# Reading an antibody interface with a Pantoea phosphorylase

The target is a sequence from Pantoea glycogen/starch/alpha-glucan phosphorylase, possibly a single domain of it: MKYDNDNEIRALVGAVVSDLIKAGEPVHFHDITDALFRLSEETRDSRLKSLCQEAIAFFTRKMH

The starting binder is an antibody Fv: VH: QVQLVQSGAEVKKPGASVKVSCKASGYTFTSYPIHWVRQAPGQGLEWMGYIDPRRDHTKYNEKFKGKATMTSDTSASTAYMELSSLRSDDTAVYYCARGDWDVLLSFAYWGQGTTVTVSS VL: DIVMTQSPSTLSASVGDRVTITCKASQSVYDLLAWYQQKPGKAPKLLISDADNLQSGVPSRFSGSGSGTEFTLTISSLQPDDFATYFCQQVINYPFTFGQGTKLEIK

Folding the sequences together gives this model.
């Protein structure tokens, strides 16, 4: 059965955005994708790596 | 009318350095990173890395670490890429490029390219 | 690094032909795949982002499809202006690698 990643993706993007907002600078779309790319490169958890990649794809698709 | 205008062609000897500029206009320079792409004669495109001028933050393709240094001058709305210890296989056209708000990761805008020729 | 492999390397075609260029990734790139057109002496031009998102000002005869590891660029009725080299690029993982290019030549 195909599992539904939408809620996990939204939670991940929300966590990334929340962390960027706490840093006190205006959040640009590039900041969100850069944070997801960095997380994807740093993690040794293959599931989190895939989720980061799915979140990047989901986020850029939704901007259309 | 986003524009990226690059510095002119350079001819260098092996061992020298070259610094290519990319002057941006028509948008807020600090809102987007500037990417660098190279194309050796008759060959394909290679992504070299980017600089985020707001954070002064860089990401390099590992192939070009130690070869390329990317910097920016926000007061001049200009990105720079310096190539050090030039060899003949550094001969290429070097492009700067930028995404857009709705195509962040794909390069909607390109400079005209800067030809760097390294010959003895 | 994700390897992007285009086929064919060279394609000869006539005005009016329907042409298809393929791009294969060594691992999934989801739909984060761009297509560029490049003419001699010019910078690349973005045609399609996110596998199928046609850019503003690009003629509707261009279309993209695919996801995961296989992608196609289709020109439904080839025009004289379309003779160029075409590159795909994945943008899911650094480094953002390009395919080796497909040269589309007049037959």
């Amino acid at each position: 059965m195909k599992y539904d990643n939408d809620n996990e993706i939204r939670a991940l993007v929300g966590a990334v955005v929340s962390d960027l907002i706490k840093a006190g600078e205006p959040v640009h779309f590039h900041d969100i994708t850069d944070a997801l790319f960095r997380l994807s490169e740093e993690t040794r958890d293959s599931r989190l790596k895939s989720l980061c990649q799915e979140a990047i794809a989901f986020f850029t698709r939704k901007m259309h | 009318q986003v524009q990226l205008v690059q510095s002119g062609a350079e001819v260098k000897k092996p061992g020298a350095s070259v610094k290519v500029s990319c002057k941006a206009s028509g948008y807020t320079f600090t809102s987007y990173p500037i990417h660098w792409v190279r194309q050796a004669p008759g060959q394909g495109l290679e992504w070299m890395g980017y600089i985020d001028p707001r954070r002064d933050h860089t990401k390099y393709n590992e192939k070009f670490k130690g070869k390329a240094t990317m910097t920016s001058d926000t007061s001049a709305s200009t990105a720079y890429m310096e190539l050090s210890s030039l060899r003949s296989d550094d001969t290429a056209v070097y492009y700067c490029a930028r995404g857009d708000w709705d195509v962040l990761l794909s390069f909607a805008y390109w400079g005209q390219g800067t030809t760097v020729t390294v010959s003895s | 690094d994700i390897v992007m492999t285009q086929s064919p390397s060279t394609l000869s075609a006539s005005v009016g032909d329907r042409v298809t260029i393929t791009c294969k990734a060594s691992q999934s790139v989801y739909d984060l795949l761009a297509w560029y057109q490049q003419k001699p002496g010019k910078a690349p031009k973005l045609l399609i982002s996110d596998a199928d998102n046609l850019q503003s000002g690009v003629p509707s005869r261009f279309s993209g499809s695919g996801s995961g590891t296989e992608f196609t660029l289709t020109i439904s009725s080839l025009q004289p202006d379309d003779f160029a080299t075409y590159f795909c690029q994945q943008v899911i993982n650094y480094p953002f690698t390009f395919g080796q290019g497909t040269k589309l030549e007049i037959k």

Binder residues carry the prefix H: or L: for the heavy or light chain, and target residues have no prefix. Numbering is sequential along each chain and follows no antibody scheme. All structures and binding effects here come from computation, not experiment.

The site is mostly helical. One stretch carries the acidic Glu25, Asp31, Asp34 and Glu41 alongside the aromatic Phe29 and Phe37, and it meets the heavy chain and CDR-L3. A second stretch, from Gln53 to His64, includes the basic Arg61 and mainly faces the light chain. Each design below makes one mutation in the running best, initially the starting binder, and is compared with it.

## CDR-L1 beside Arg61

L:Asp31Ser is predicted to bind far worse. The aspartate forms a salt bridge with target Arg61, whereas serine is shorter and uncharged. The variant cannot be placed on the target reliably, so its contacts are unknown, and blaming the lost charge is an inference. The starting binder remains the running best.

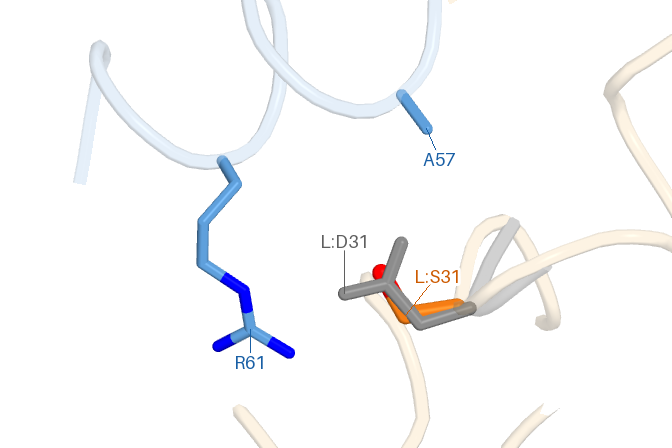
L:Asp31Ser is laid onto the earlier design's pose, with the old side chain in gray, the new one in orange, and target Ala57 and Arg61 in blue. The close-ups each come from a single predicted structure, whose polar contacts are dashed; some don't hold up in repeat predictions, and the text doesn't count them.

## CDR-H1 beside His28

With H:Ser31Gln, predicted binding is essentially unchanged. The serine only grazes target His28, and glutamine does the same despite its longer reach. Its amide finds no steady partner, and the mutation is not kept.

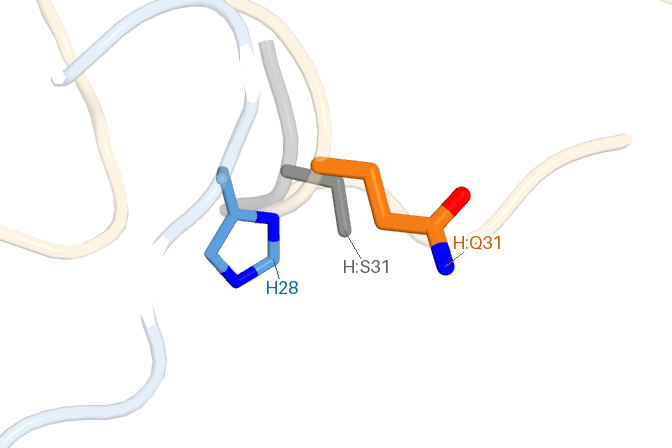
H:Ser31Gln is shown with target His28.

H:Ser31Thr is predicted to be neutral. Threonine keeps the hydroxyl and adds a methyl group, and a backbone hydrogen bond with target His30 replaces the faint contact with His28. A new hydrogen bond need not bring a net gain, since both partners must give up bonds to water. Serine stays.

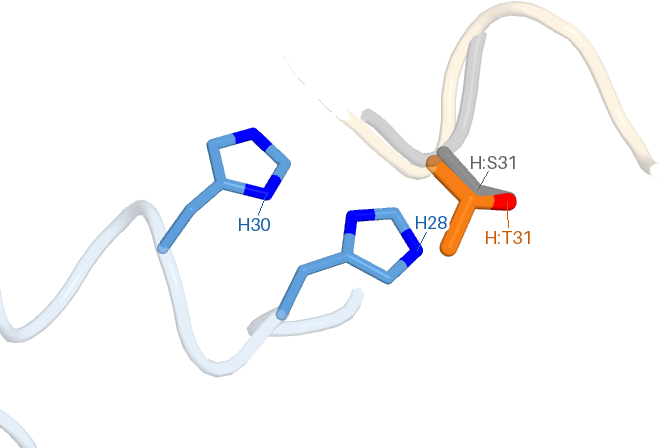
H:Ser31Thr is shown with target His28 and His30.

H:Thr30Gly leaves predicted binding about where it was. Removing the side chain ends a marginal contact with target His28. Elsewhere, H:Leu105 loses its packing against Thr60, and L:Tyr94 its packing against Glu41. These contacts appear to contribute little, but the mutation offers no advantage and is set aside.

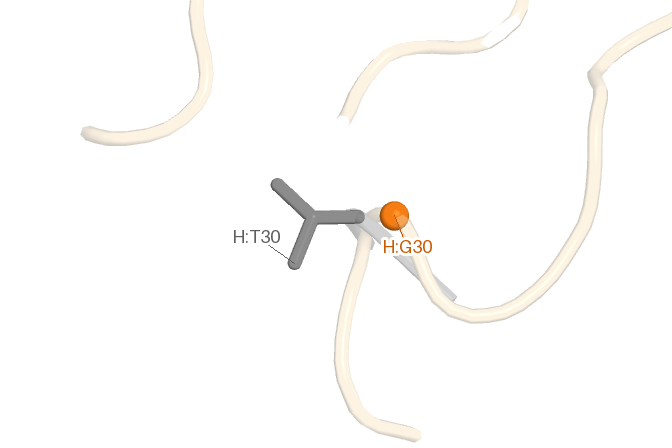
H:Thr30Gly is shown with no target residue close enough to draw.

## The light chain between Gln53 and Arg61

L:Asn93Gln is expected to help. Both amides make a hydrogen bond to target Gln53, so the contacts alone do not explain the gain. One possibility is that the extra methylene lets glutamine reach the same partner with less strain. This design becomes the running best.

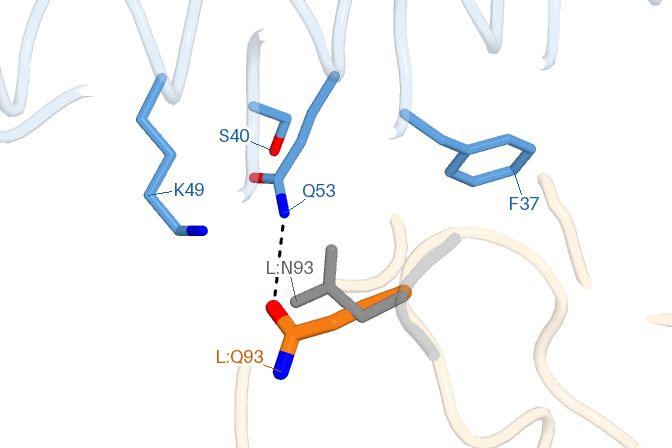
L:Asn93Gln is shown among target Phe37, Ser40, Lys49 and Gln53.

Predicted binding is reduced by L:Asp31Ile. A branched hydrocarbon replaces the carboxylate that pairs with target Arg61, and the bound arrangement is too uncertain to assign new contacts. Serine and isoleucine differ in size and polarity but both lack a charge, which points to charge as the shared problem. The aspartate is retained.

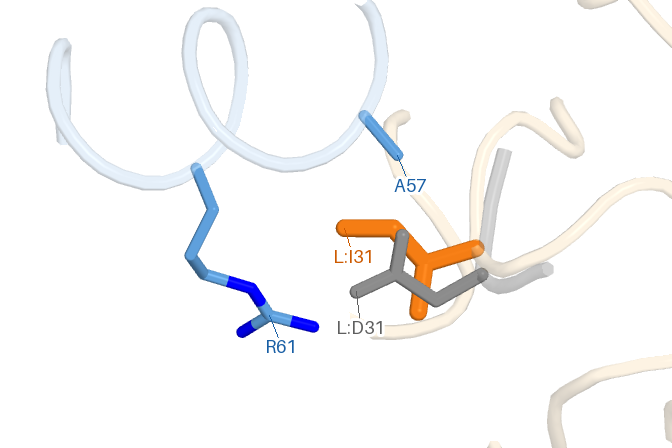
L:Asp31Ile is shown with target Ala57 and Arg61.

## Glancing contacts at His28 and Phe37

H:Ser31Thr, now made alongside L:Gln93, is again predicted to be neutral. This time threonine merely brushes target His28, as serine does, and the backbone hydrogen bond with His30 does not appear. That bond is probably incidental, and the running best stands.

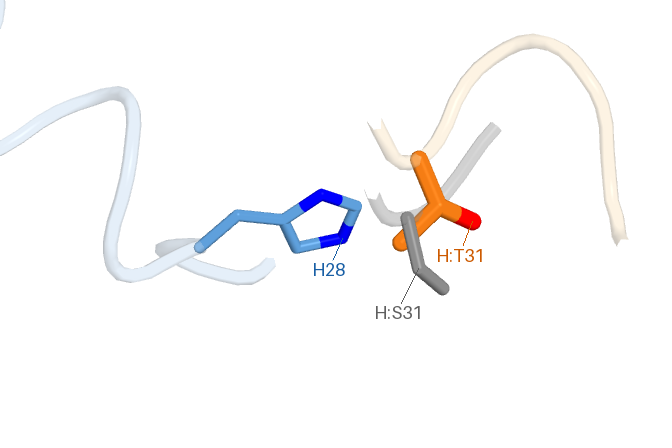
H:Ser31Thr is shown beside target His28.

L:Val91Met makes little difference to predicted binding. Valine in this CDR-L3 position has only slight contact with target Phe37. Methionine is longer and more flexible, and often sits well against aromatic rings, yet here its contact is just as slight. Valine stays.

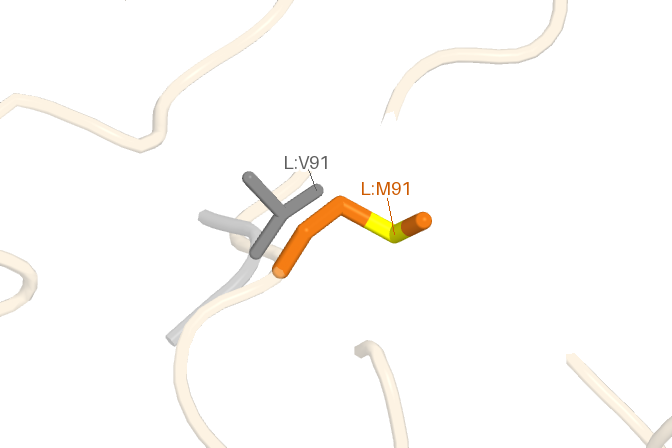
L:Val91Met is shown without target residues, none being near enough to draw.

## Acidic side chains near the target's C-terminal end

L:Asp31Glu is predicted to bind about as well as the running best, and it is not carried forward. The longer side chain gives up the salt bridge with target Arg61 and makes a hydrogen bond to Tyr3. Of the three replacements at this position, only the acidic one is tolerated. This suggests that negative charge in the area matters more than one particular salt bridge, although the new hydrogen bond may also compensate.

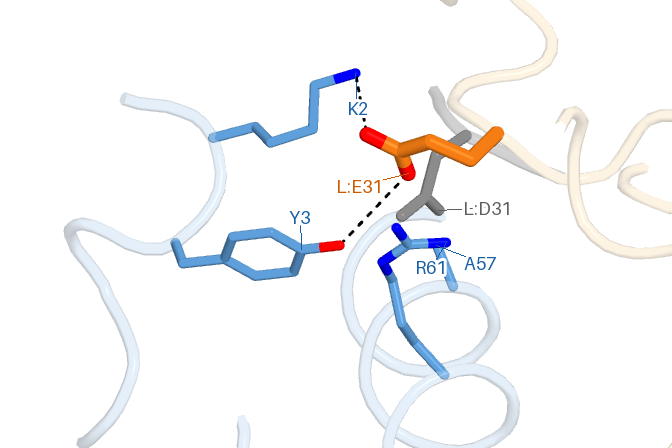
L:Asp31Glu is shown with target Lys2, Tyr3, Ala57 and Arg61.

H:Asp102Tyr is expected neither to help nor to hurt. This CDR-H3 aspartate has a backbone hydrogen bond with target His64 in the starting complex, but no persistent contact in the running best. Tyrosine only skims Met63 and His64, probably burying too little of its ring to matter. Unlike L:Asp31, this acid seems dispensable, though it stays in place.

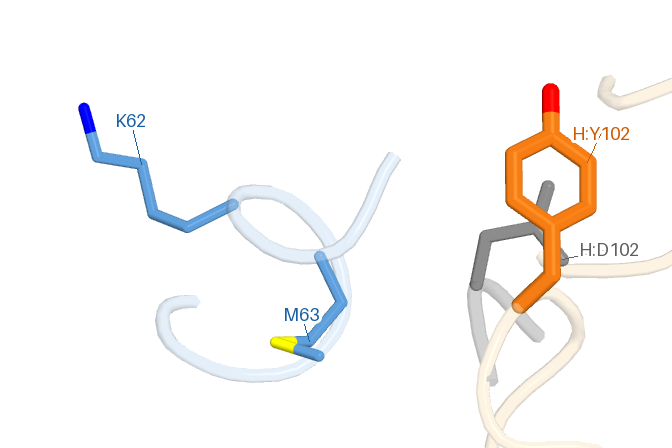
H:Asp102Tyr is shown near target Lys62 and Met63.

## The helix face from Gln53 to Ala57

L:Ile92Glu is predicted to be strongly deleterious. The isoleucine lies against target Gln53 and Ile56, while the variant yields no dependable bound structure. A likely explanation is that glutamate removes nonpolar packing and brings a charge next to Ile56, where shedding water would be costly. Isoleucine is retained.

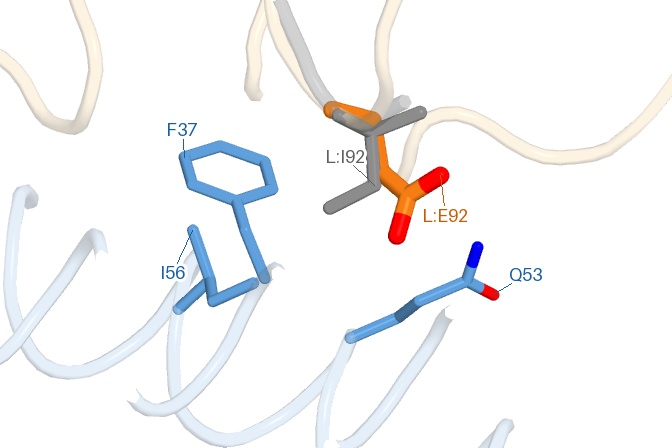
L:Ile92Glu is laid onto the earlier design's pose, with target Phe37, Gln53 and Ile56.

With L:Tyr30Ile, predicted binding is improved. In this CDR-L1 position, both side chains rest against target Gln53, Glu54 and Ala57, so the ring and hydroxyl are not needed to reach those partners. Meanwhile L:Ile92 loses its contact with Ile56. The contacts give no clear reason for the gain, though a compact aliphatic group may fit better beside the small Ala57. The running best now carries L:Tyr30Ile + L:Asn93Gln.

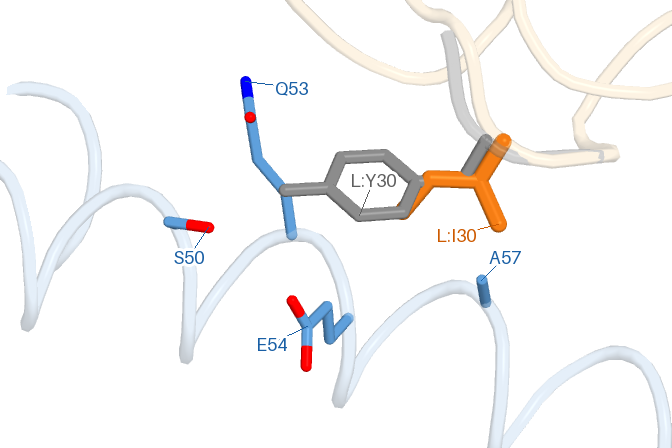
L:Tyr30Ile is shown with target Ser50, Gln53, Glu54 and Ala57.

## The helix face from Asp34 to Glu41

L:Tyr94Arg is predicted to be beneficial. In the running best, this CDR-L3 tyrosine leans against target Phe37. Arginine preserves that contact and adds salt bridges to Asp34 and Glu41, which lie about one helical turn to either side. Its chemistry plausibly explains the gain: the long side chain can cover an aromatic ring while the guanidinium group pairs with the flanking acids. The mutation joins the other two in the running best.

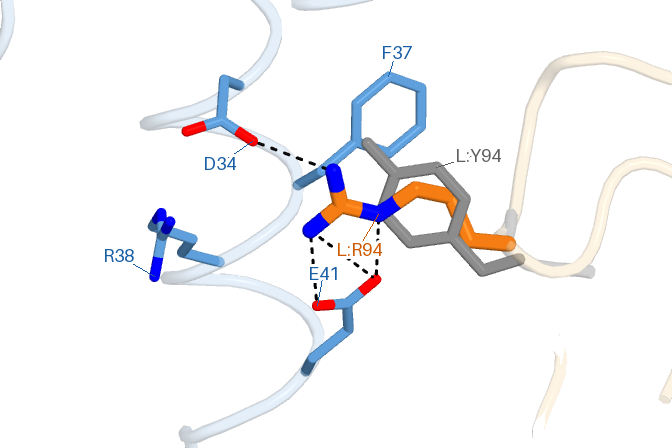
L:Tyr94Arg is shown with target Asp34, Phe37, Arg38 and Glu41.

Predicted binding is about the same with H:His57Tyr. The CDR-H2 histidine has no lasting contact with the target, and tyrosine just reaches Asp34 and Arg38. Elsewhere, H:Ser31 gains a backbone hydrogen bond with target His30, H:Tyr50 and H:Asp52 stop packing against that residue, and H:Arg55 loses its salt bridge to Glu25. These shifts may offset one another or may each be minor. Histidine stays.

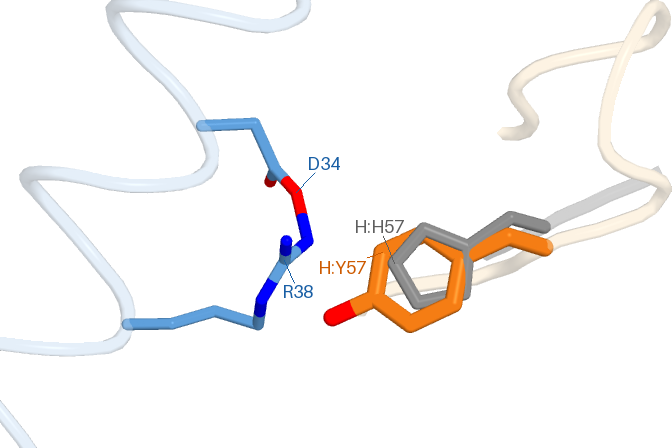
H:His57Tyr is shown beside target Asp34 and Arg38.

## CDR-L2 beside His64

L:Asn53Arg is predicted to be neutral. Like asparagine, arginine sits against target His64 and forms a hydrogen bond with it. H:Leu104 gains contact with Met63, while target Arg61 loses both its backbone hydrogen bond with L:Asp50 and its salt bridge with L:Asp52. In contrast to L:Arg94, this arginine finds no acidic partner on the target, and it is not kept.

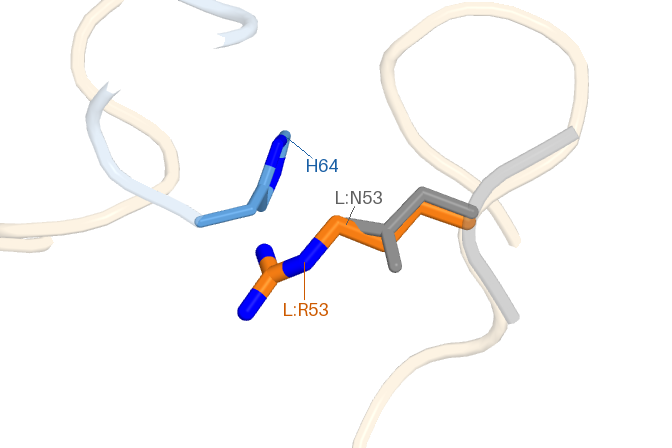
L:Asn53Arg is shown with target His64.

L:Asn53Met leaves predicted binding effectively unchanged. Methionine keeps the packing against target His64 but loses the hydrogen bond. Since all three side chains at this position touch His64 and fare alike, the hydrogen bond appears unnecessary. Asparagine remains.

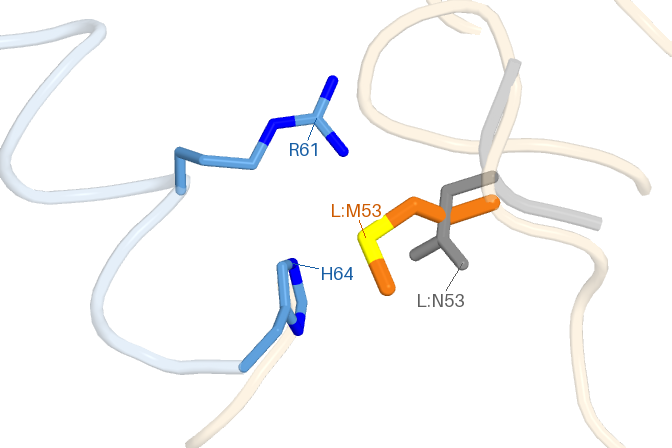
L:Asn53Met is shown with target Arg61 and His64.

## The whole interface

The best design overall is L:Tyr30Ile + L:Asn93Gln + L:Tyr94Arg. It is predicted to bind far better than the starting binder, with moderate confidence in the modelled interface.

Its sequence is: VH: QVQLVQSGAEVKKPGASVKVSCKASGYTFTSYPIHWVRQAPGQGLEWMGYIDPRRDHTKYNEKFKGKATMTSDTSASTAYMELSSLRSDDTAVYYCARGDWDVLLSFAYWGQGTTVTVSS VL: DIVMTQSPSTLSASVGDRVTITCKASQSVIDLLAWYQQKPGKAPKLLISDADNLQSGVPSRFSGSGSGTEFTLTISSLQPDDFATYFCQQVIQRPFTFGQGTKLEIK

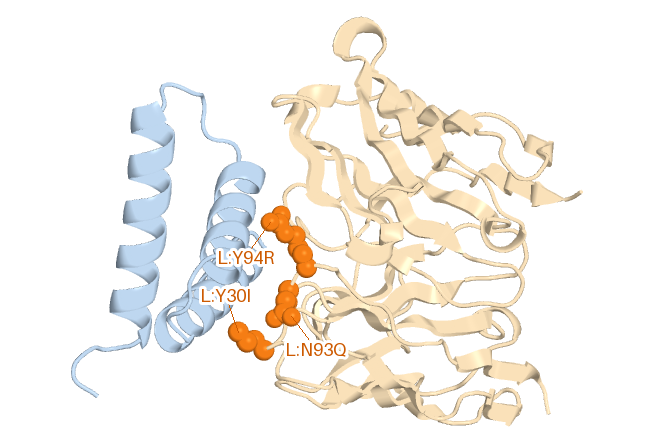
The final complex is shown with the target in pale blue, the binder in pale orange, and the side chains of L:Tyr30Ile + L:Asn93Gln + L:Tyr94Arg as orange spheres.

The predictions favor a binder whose charges match each part of the site. On the acidic stretch, L:Arg94 bridges target Asp34 and Glu41 while covering Phe37. H:Arg54, H:Arg55 and H:Lys59 supply further salt bridges there, and H:Leu104, H:Leu105 and L:Phe96 cover the target's phenylalanines, although no mutation tests these six positions. Near target Arg61, the preference is for an acid at L:31, either aspartate or glutamate.

Along the helix from Gln53 to Ala57, the predictions favor isoleucine at L:30 and L:92, with glutamine at L:93 as a hydrogen-bond partner for target Gln53. The changes to avoid are a neutral residue such as serine or isoleucine at L:31 and a glutamate at L:92. The substitutions tried at H:30, H:31, H:57, H:102, L:53 and L:91 leave predicted binding about the same, so an extra glancing contact or a lone hydrogen bond at those positions is little reason to expect a better binder.